# Fitting a nanobody to the helices and strands of a FeoA-like domain

This site asks a binder to handle two kinds of surface at once. Helices present greasy side chains beside charged ones, while neighbouring strands mix hydrophobic patches with backbone groups that can accept or donate hydrogen bonds. The target is a ferrous iron transporter FeoA-like domain-containing protein from Alphaproteobacteria. All structures here are computed, as is every judgement of whether a swap helps or hurts binding; nothing is measured.

Target sequence: MNMTTPVSTLREGFKGIVKNIDLEPIMKKRLIELGITPETKLTVVNKQKSGYMIIATENFKLAFDSYIAKHIIVQPIN

Starting nanobody: DVQLVESGGGLVNPGGSLRLSCAASGRTFSRLIMGWFRQAPGKEREFVVAIYPGGDTSDAVSLEGRFTISRDNAKNTVYLQINSLRPEDTAVYYCASVDGSSGRLVVLPSDYDYWGQGTLVTVSS

Predicted structure:
């Protein structure tokens, strides 16, 4: 059973493997250009009281708002 | 309409530190995303770091955390602290800004609407 969840649900320090990006084609293409594609590993660096999350990829530590983070679907890595 | 003026560039020795400043005028500064880019000779502008209105930051992993952005809303100024300078950090450093609308990812030059004229940082070899 492959459990998936929005990356926004992971706690700080946890990682996930991208399985799907449920965003508009323009934003999805944008994330792909930044290296956020299926099978990419993401790390939740911290979560802010503002609702923003800092997520590390291979090339960038990105500040995502909650809308984006709710639509990047990952398989958690324990 | 936002006007940006960088300062603080100069010649530094390897291993040194430098603080760049970017003074902003025009729109309400506290609502802007502020970013730093750099351009070495013969290369395209490269993302360094950005800071959101709430203080959250994005940065380039390849720079190994040597570049720290901060903002002072009372002075309408953003700063770039550069530590452990290396000859490959030699570049013109640009300050940039864009409206801090929710949901923006701002790591490419095309994401920014306003740009300063740049300040040259030279790290001796």

Residues are numbered sequentially along each chain, without an antibody numbering scheme. At the start, the nanobody's CDR2 loop lies along the target's strands, and its CDR3 loop reaches the helices. Framework residues Phe47 and Val61 rest on target Phe60, and Val61 also forms a backbone hydrogen bond with target Asn59.

## CDR2 on the strands and CDR3 on the helices

Trial 1 puts phenylalanine in place of binder Tyr52, which lies against target Tyr52 and Ala63, and tryptophan in place of Asp59, which touches target Lys61 and pairs with its backbone. The swaps are predicted to weaken binding, so the starting design stays. The variant has no reliable bound arrangement. The lost hydroxyl could matter, as could a bulky ring beside the backbone pairing.

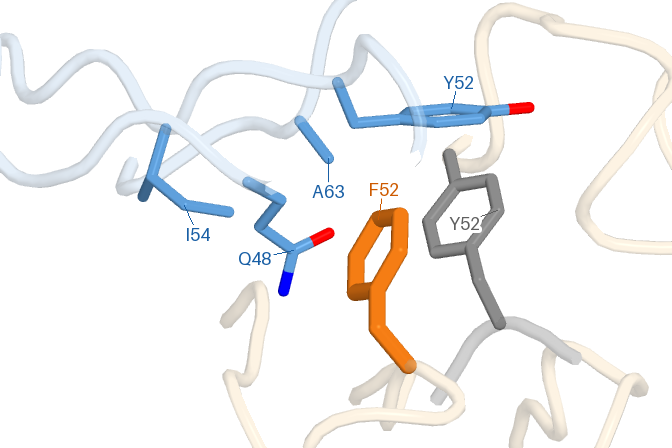
Phenylalanine in place of binder Tyr52 near target Gln48, Tyr52, Ile54 and Ala63, with the old side chain gray, the new one orange and target residues blue. Dashes in these pictures mark polar contacts in a single prediction; the text goes by what most predictions agree on, which may be fewer bonds.

Trial 2 tries arginine in place of binder Ser102 and valine in place of Gly103. Both old residues hydrogen-bond to target Asp65, the glycine through its backbone. Predicted binding is essentially unchanged, and the swaps are not kept. Neither new residue holds a contact, but binder Arg104 now forms a salt bridge with target Asp65 and leans on Met27, while binder Asp59 bridges to target Lys61. These gains may offset the lost bonds.

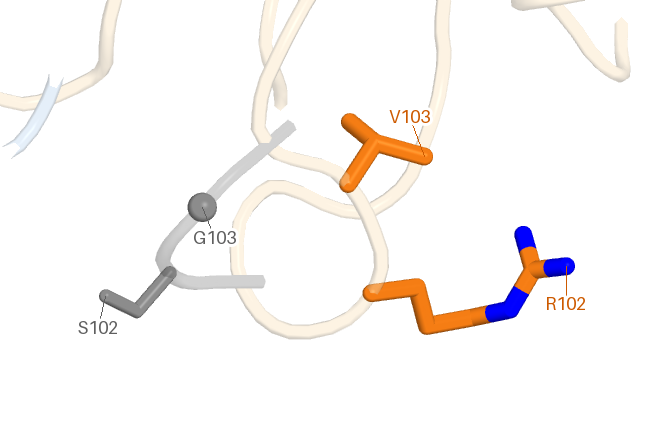
Arginine in place of binder Ser102 and valine in place of Gly103, with the old binder overlaid on the new pose and no target residue near enough to draw.

Trial 3 introduces tryptophan in place of binder Ser58, Leu105 and Leu108, and glutamine in place of Asp59. Ser58 and Asp59 bond to the backbone of target Ala63 and Lys61, respectively, and Leu108 grazes target Arg30. Leu105 sits among target Leu31, Leu34, Phe64 and Ile68, its backbone bonded to Arg30. The set is predicted to be damaging and is dropped. No dependable complex emerges, perhaps because so much added bulk crowds both loops.

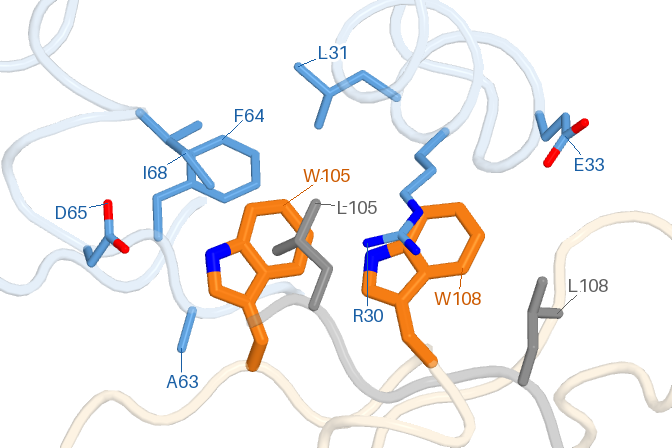
Tryptophan in place of binder Leu105 and Leu108, near target Arg30, Leu31, Glu33, Phe64 and Ile68.

Trial 4 has tryptophan in place of binder Tyr52, beside target Tyr52 and Ala63, and phenylalanine in place of Leu105, in the hydrophobic pocket around target Leu31 and Phe64. Predicted binding is reduced, leaving the starting design ahead. The variant's placement is uncertain. Both swaps preserve hydrophobic character, so size or shape may be the difficulty.

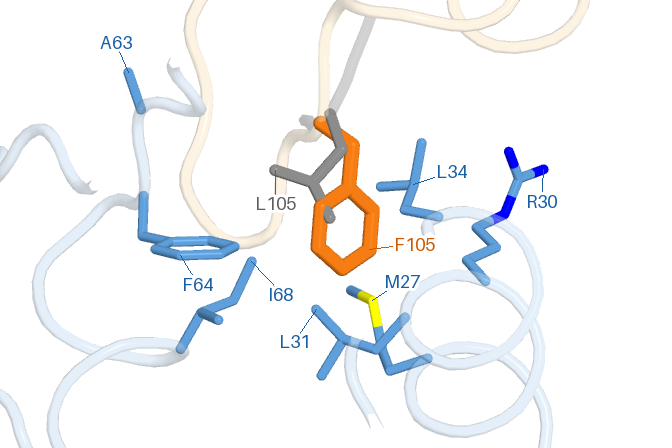
Phenylalanine in place of binder Leu105, among target Leu31, Leu34, Phe64 and Ile68.

Trial 5 combines arginine in place of binder Ser102, the partner of target Asp65, with glutamine in place of the pocket residue Leu105. This pair is predicted to weaken binding and is set aside. No trustworthy pose results. Since Arg102 was tolerated in trial 2, albeit with a different companion, suspicion falls on Gln105, whose amide would be costly to bury among hydrocarbons.

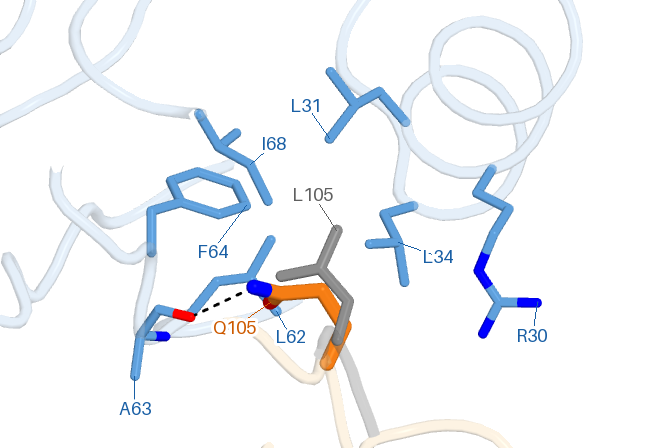
Glutamine in place of binder Leu105, among target Leu31, Leu34, Leu62, Phe64 and Ile68.

## CDR2 beside target Gln48 and Ala63

Trial 6 brings asparagine in place of binder Gly54, Asp56 and Ser58, and serine in place of Gly103. Gly54 has no lasting contact, while Asp56 touches target Gln48 and Tyr52 and hydrogen-bonds to Ser50. Ser58 bonds to the backbone of target Ala63, and the Gly103 backbone to target Asp65. The combination is predicted to strengthen binding greatly and becomes the best design so far.

Binder Asn56 now hydrogen-bonds to target Gln48 and rests on Ala63. Asn58 keeps the Ala63 backbone bond and adds packing against target Leu62, while Asn54 only brushes target Tyr52. Ser103 makes no steady contact, but binder Arg104 again engages target Asp65 and Met27. Binder Tyr52 loses its packing, as does Asp59 against target Lys61. Because the Arg104 bridge also appeared in trial 2 without a net gain, the short amides along the strands are a plausible source of the improvement, though no swap is isolated.

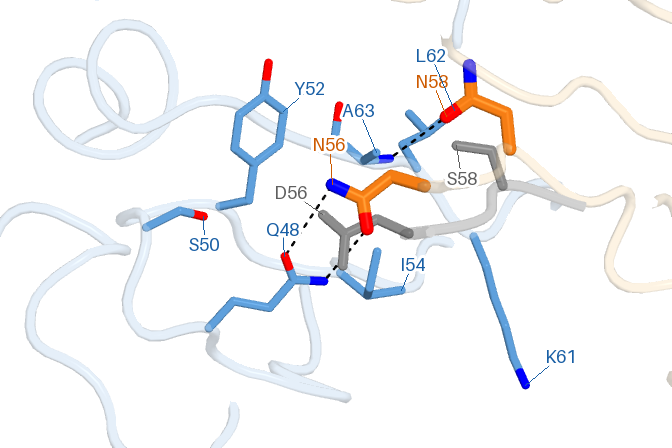
Asparagine in place of binder Asp56 and Ser58, near target Gln48, Ser50, Tyr52, Leu62 and Ala63.

Trial 7 places glycine in place of binder Thr57, which skims target Ile54, Lys61 and Ala63, and proline in place of Asn58, the partner of target Leu62 and Ala63. Predicted binding is sharply reduced, and neither swap is retained. The variant finds no convincing position. Proline lacks a hydrogen-bond donor and glycine loosens the backbone, so either could unsettle this stretch.

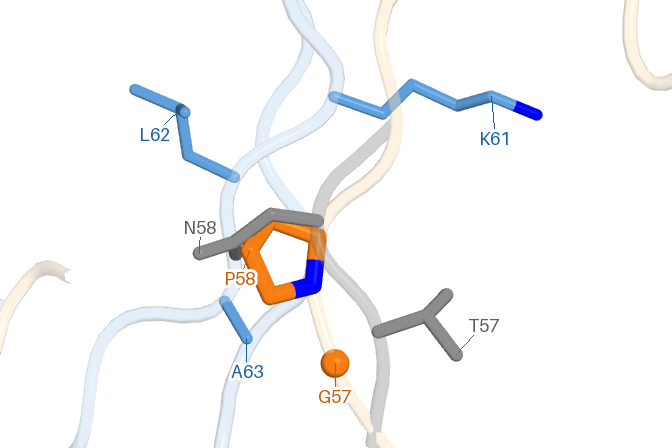
Glycine in place of binder Thr57 and proline in place of Asn58, beside target Lys61, Leu62 and Ala63.

## CDR3 around target Arg30 and Glu33

Trial 8 tests phenylalanine in place of binder Asn54, methionine in place of Leu105, asparagine in place of Val106 and tryptophan in place of Asp111. Asn54 and Val106 lightly touch target Tyr52 and Arg30, respectively. Leu105 fills its pocket, now including target Leu62, and Asp111 forms a salt bridge with Arg30. The set is predicted to be very damaging and is discarded. With no reliable complex to inspect, the lost charge pair and altered pocket filling are only candidate explanations.

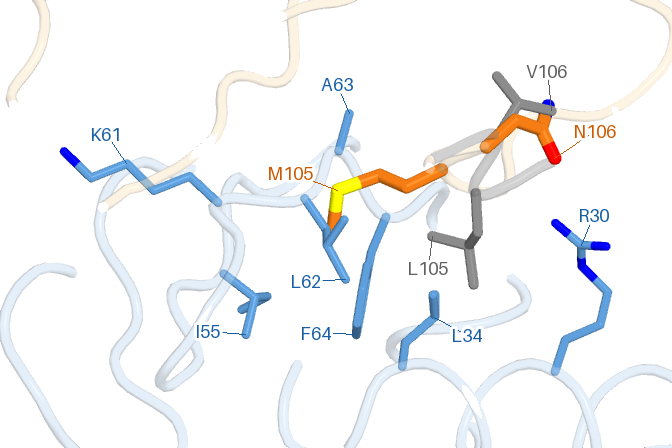
Methionine in place of binder Leu105 and asparagine in place of Val106, overlaid on the earlier pose near target Arg30, Leu34, Leu62 and Phe64.

Trial 9 uses glutamate in place of binder Asn58 and glutamine in place of Asp59, both bonded to the target's strand backbone. It adds tyrosine in place of Arg104, which contacts target Met27, Asp65 and Ile68, and isoleucine in place of Val106, at the edge of target Arg30. These swaps are predicted to weaken binding severely and go no further. The binding arrangement is unresolved. Tyrosine cannot replace arginine's charge, and longer side chains may fit the strand poorly.

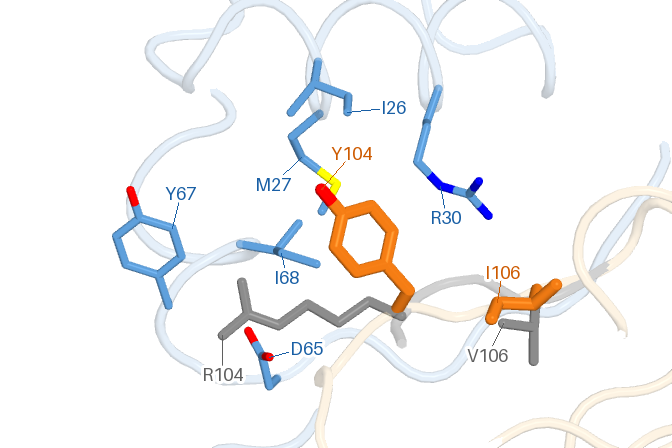
Tyrosine in place of binder Arg104 and isoleucine in place of Val106, overlaid on the earlier pose near target Met27, Arg30, Asp65 and Ile68.

Trial 10 pairs arginine in place of binder Ser102 with glutamine in place of Ser110. Neither serine has a persistent target contact at this stage. Predicted binding is reduced, so the trial 6 design stands. The new residues also stay clear of the target, and binder Tyr52 regains its packing on target Ala63. These contacts do not explain the decline.

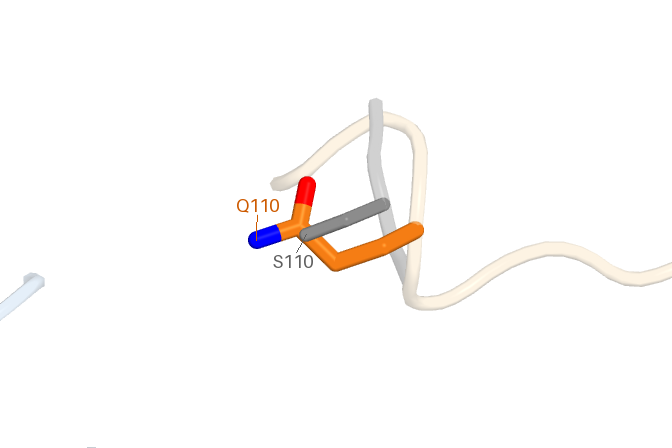
Glutamine in place of binder Ser110, with no target residue near enough to draw.

Trial 11 has histidine in place of binder Val106, which grazes target Arg30, and glycine in place of Asp111, that arginine's salt-bridge partner. The pair is predicted to be highly damaging and is rejected. No credible pose remains. As in trial 8, losing the carboxylate is a likely cause, but position 106 changes both times too.

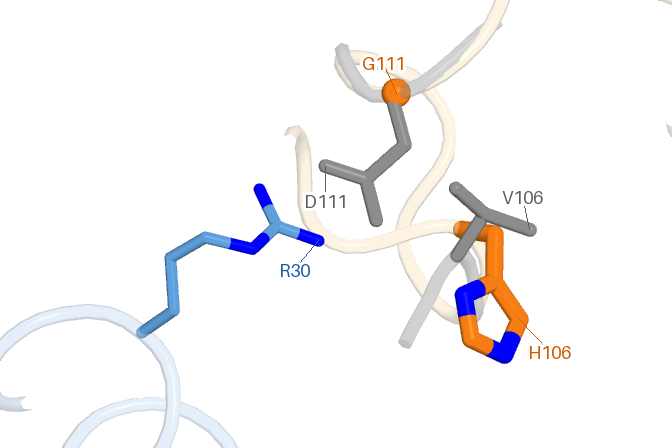
Histidine in place of binder Val106 and glycine in place of Asp111, overlaid on the earlier pose beside target Arg30.

Trial 12 tries valine in place of binder Ile33, in CDR1, and glutamine in place of Ser110. Neither old residue steadily touches the target. Predicted binding is greatly improved, making this the best design so far. Val33 makes no lasting contact and Gln110 just reaches target Glu33, but other binder residues gain packing: Arg104 on target Asp65, Leu105 on Met27 and Leu108 on Glu33. The smaller valine may let CDR3 settle differently. Gln110 also featured in trial 10, so it is no guarantee of improvement, and Val33 is never tested alone.

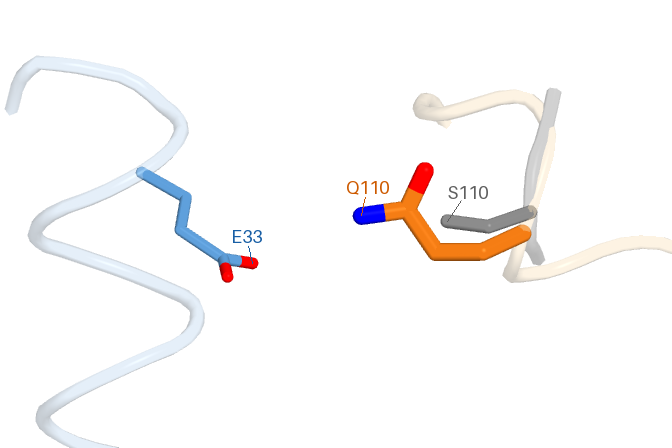
Glutamine in place of binder Ser110, next to target Glu33.

Trial 13 introduces lysine in place of binder Tyr52, isoleucine in place of both Arg104 and Leu108, and leucine in place of Asp111. Tyr52 brushes target Ala63, and Leu108 lies on target Glu33 and Leu34. Arg104 bridges to target Asp65, lies against Met27, Tyr67 and Ile68, and bonds through its backbone to Arg30, which also pairs with binder Asp111. The swaps are predicted to weaken binding drastically and are not adopted. The variant cannot be placed with confidence, plausibly because hydrocarbon side chains replace the binder's half of both salt bridges.

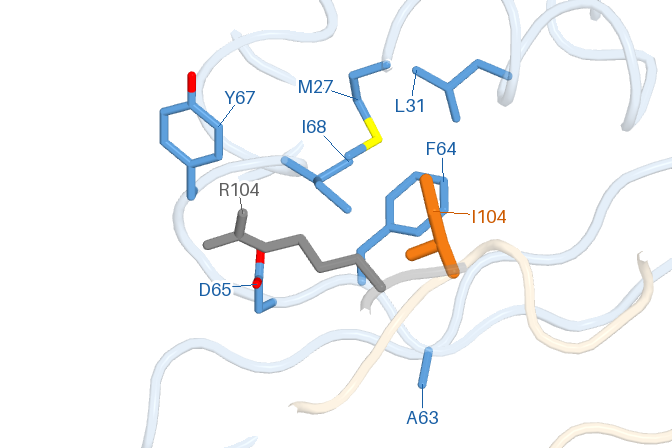
Isoleucine in place of binder Arg104, overlaid on the earlier pose near target Met27, Asp65, Tyr67 and Ile68.

Trial 14 puts alanine in place of binder Val107, which sits on target Leu34 and Phe60, and aspartate in place of Leu108, on target Glu33 and Leu34. Predicted binding is much reduced, and the trial 12 design remains. No firm pose is found. Alanine would cover less of the greasy patch, and aspartate would bring a negative charge close to target Glu33.

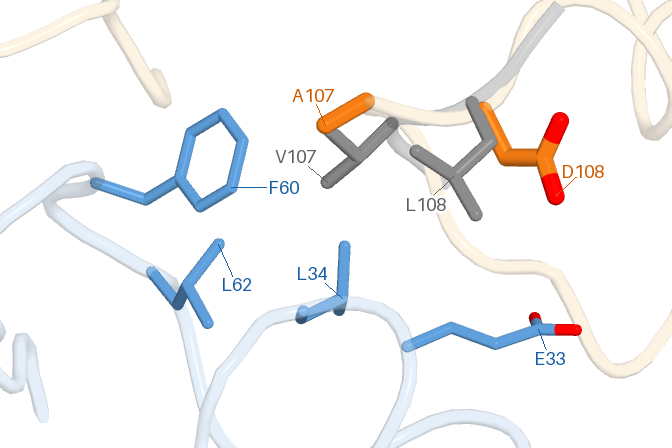
Alanine in place of binder Val107 and aspartate in place of Leu108, overlaid on the earlier pose near target Glu33, Leu34 and Phe60.

## The strand edge and the adjoining pocket

Trial 15 combines serine in place of binder Asp59, which pairs with the backbone of target Lys61, and aspartate in place of Pro109, which has no steady contact. The pair is predicted to be advantageous and is carried forward as the best design so far. Ser59 preserves the backbone pairing, and Asp109 makes no lasting contact. Binder Arg104 loses its backbone bond to target Arg30 and its packing on Asp65, though the salt bridge survives, and Leu105 leaves target Met27. The contacts offer no clear reason for the gain.

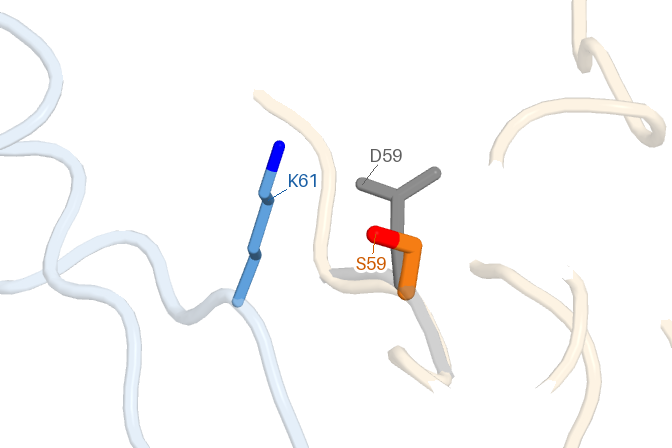
Serine in place of binder Asp59, beside target Lys61.

Trial 16 tests threonine in place of binder Asn56, which bonds to target Gln48 and rests on Ala63, and phenylalanine in place of Leu105, which contacts target Arg30, Leu31, Phe64 and Ile68. Predicted binding is strongly reduced, and both swaps are dropped. Thr56 keeps the Ala63 packing but loses the Gln48 bond. Phe105 reaches further, adding target Leu34 and Leu62, yet loses the backbone bond to Arg30. Wider hydrophobic contact apparently fails to repay the missing hydrogen bonds.

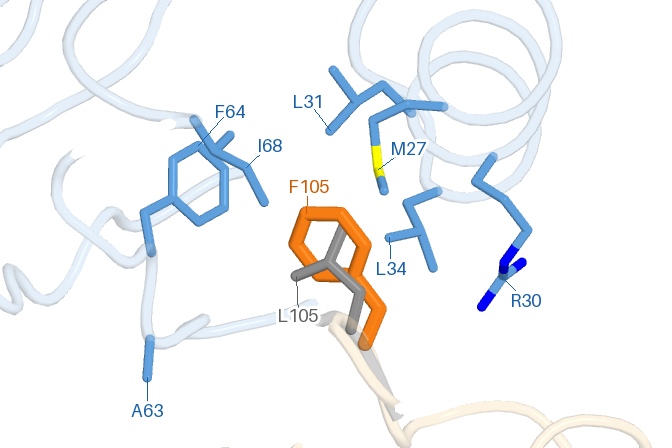
Phenylalanine in place of binder Leu105, among target Arg30, Leu31, Leu34, Phe64 and Ile68.

Trial 17 has aspartate in place of binder Asn56, the partner of target Gln48 and Ala63, and serine in place of Thr57, which skims target Ile54 and Lys61 through Ala63. The pair is predicted to be very damaging and is not kept. Its pose is uncertain. Aspartate was accommodated in the starting design, but may suit the present arrangement less than a neutral amide. Serine also gives up threonine's strand-favoring branch.

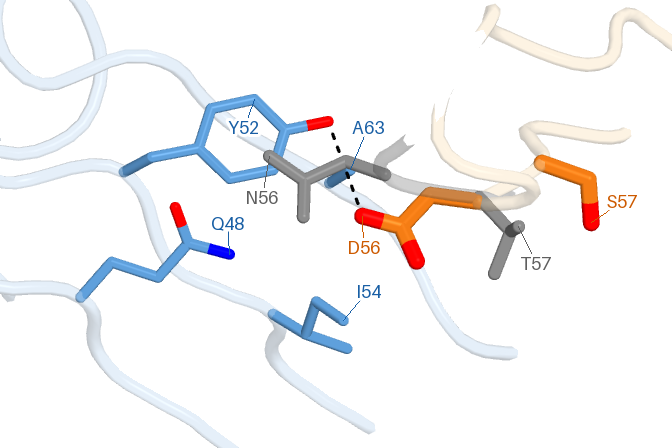
Aspartate in place of binder Asn56 and serine in place of Thr57, near target Gln48, Tyr52, Ile54 and Ala63.

Trial 18 brings leucine in place of binder Asn58 and glutamine in place of Ser59, both bonded to the strand backbone. It adds valine in place of Arg104, the partner of target Asp65, and lysine in place of Leu108, on target Leu34. The set is predicted to weaken binding greatly and is discarded. No dependable complex forms, perhaps because it removes an amide and a salt bridge while putting charge on a greasy patch.

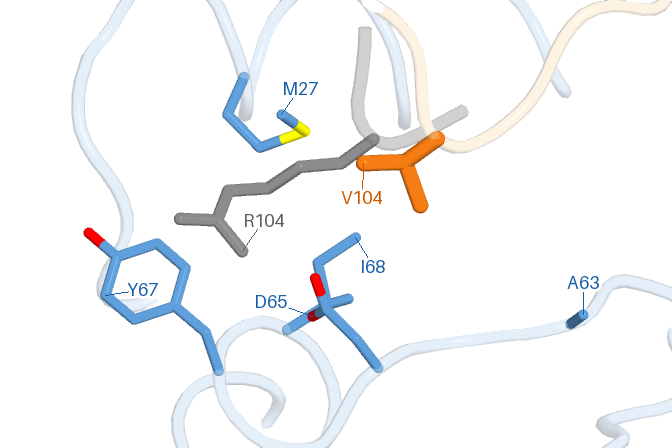
Valine in place of binder Arg104, overlaid on the earlier pose near target Met27, Asp65, Tyr67 and Ile68.

## What this target wants from a binder

The best design overall comes from trial 15 and carries the swaps of trials 6, 12 and 15. Its interface is modelled with confidence, and its predicted binding is much stronger than at the start.

Final nanobody: DVQLVESGGGLVNPGGSLRLSCAASGRTFSRLVMGWFRQAPGKEREFVVAIYPNGNTNSAVSLEGRFTISRDNAKNTVYLQINSLRPEDTAVYYCASVDGSSSRLVVLDQDYDYWGQGTLVTVSS

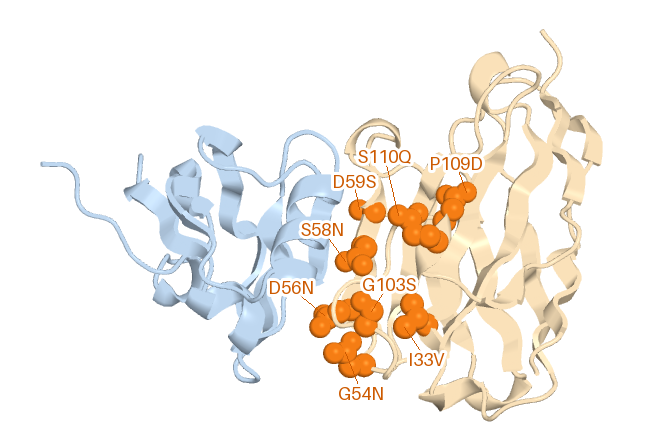
The final complex, with the target pale blue, the binder pale orange and side chains that differ from the start shown as orange spheres.

Along the strands, the predictions favor compact polar side chains: binder Asn56 for target Gln48, Asn58 for target Leu62 and the Ala63 backbone, and a short residue such as Ser59 where the main chain pairs with target Lys61. Binder Tyr52 touches target Ala63, while framework Phe47 and Val61 cover target Phe60.

On the helical side, they favor medium-sized aliphatic residues flanked by complementary charges. Binder Leu105 fits against target Leu31, Phe64 and Ile68, with Val107 and Leu108 covering Leu34. Binder Arg104 pairs with target Asp65, and binder Asp111 with target Arg30. Positions with little direct contact, such as binder 33, 109 and 110, also deserve exploration.

The predictions argue against aromatic or polar replacements for Leu105, charge at binder position 108, long or bulky side chains at 58 and 59, proline at 58, and loss of either salt bridge. Every trial changes several residues together, so these preferences are inferences from combinations, and whether any of these designs really binds is unknown.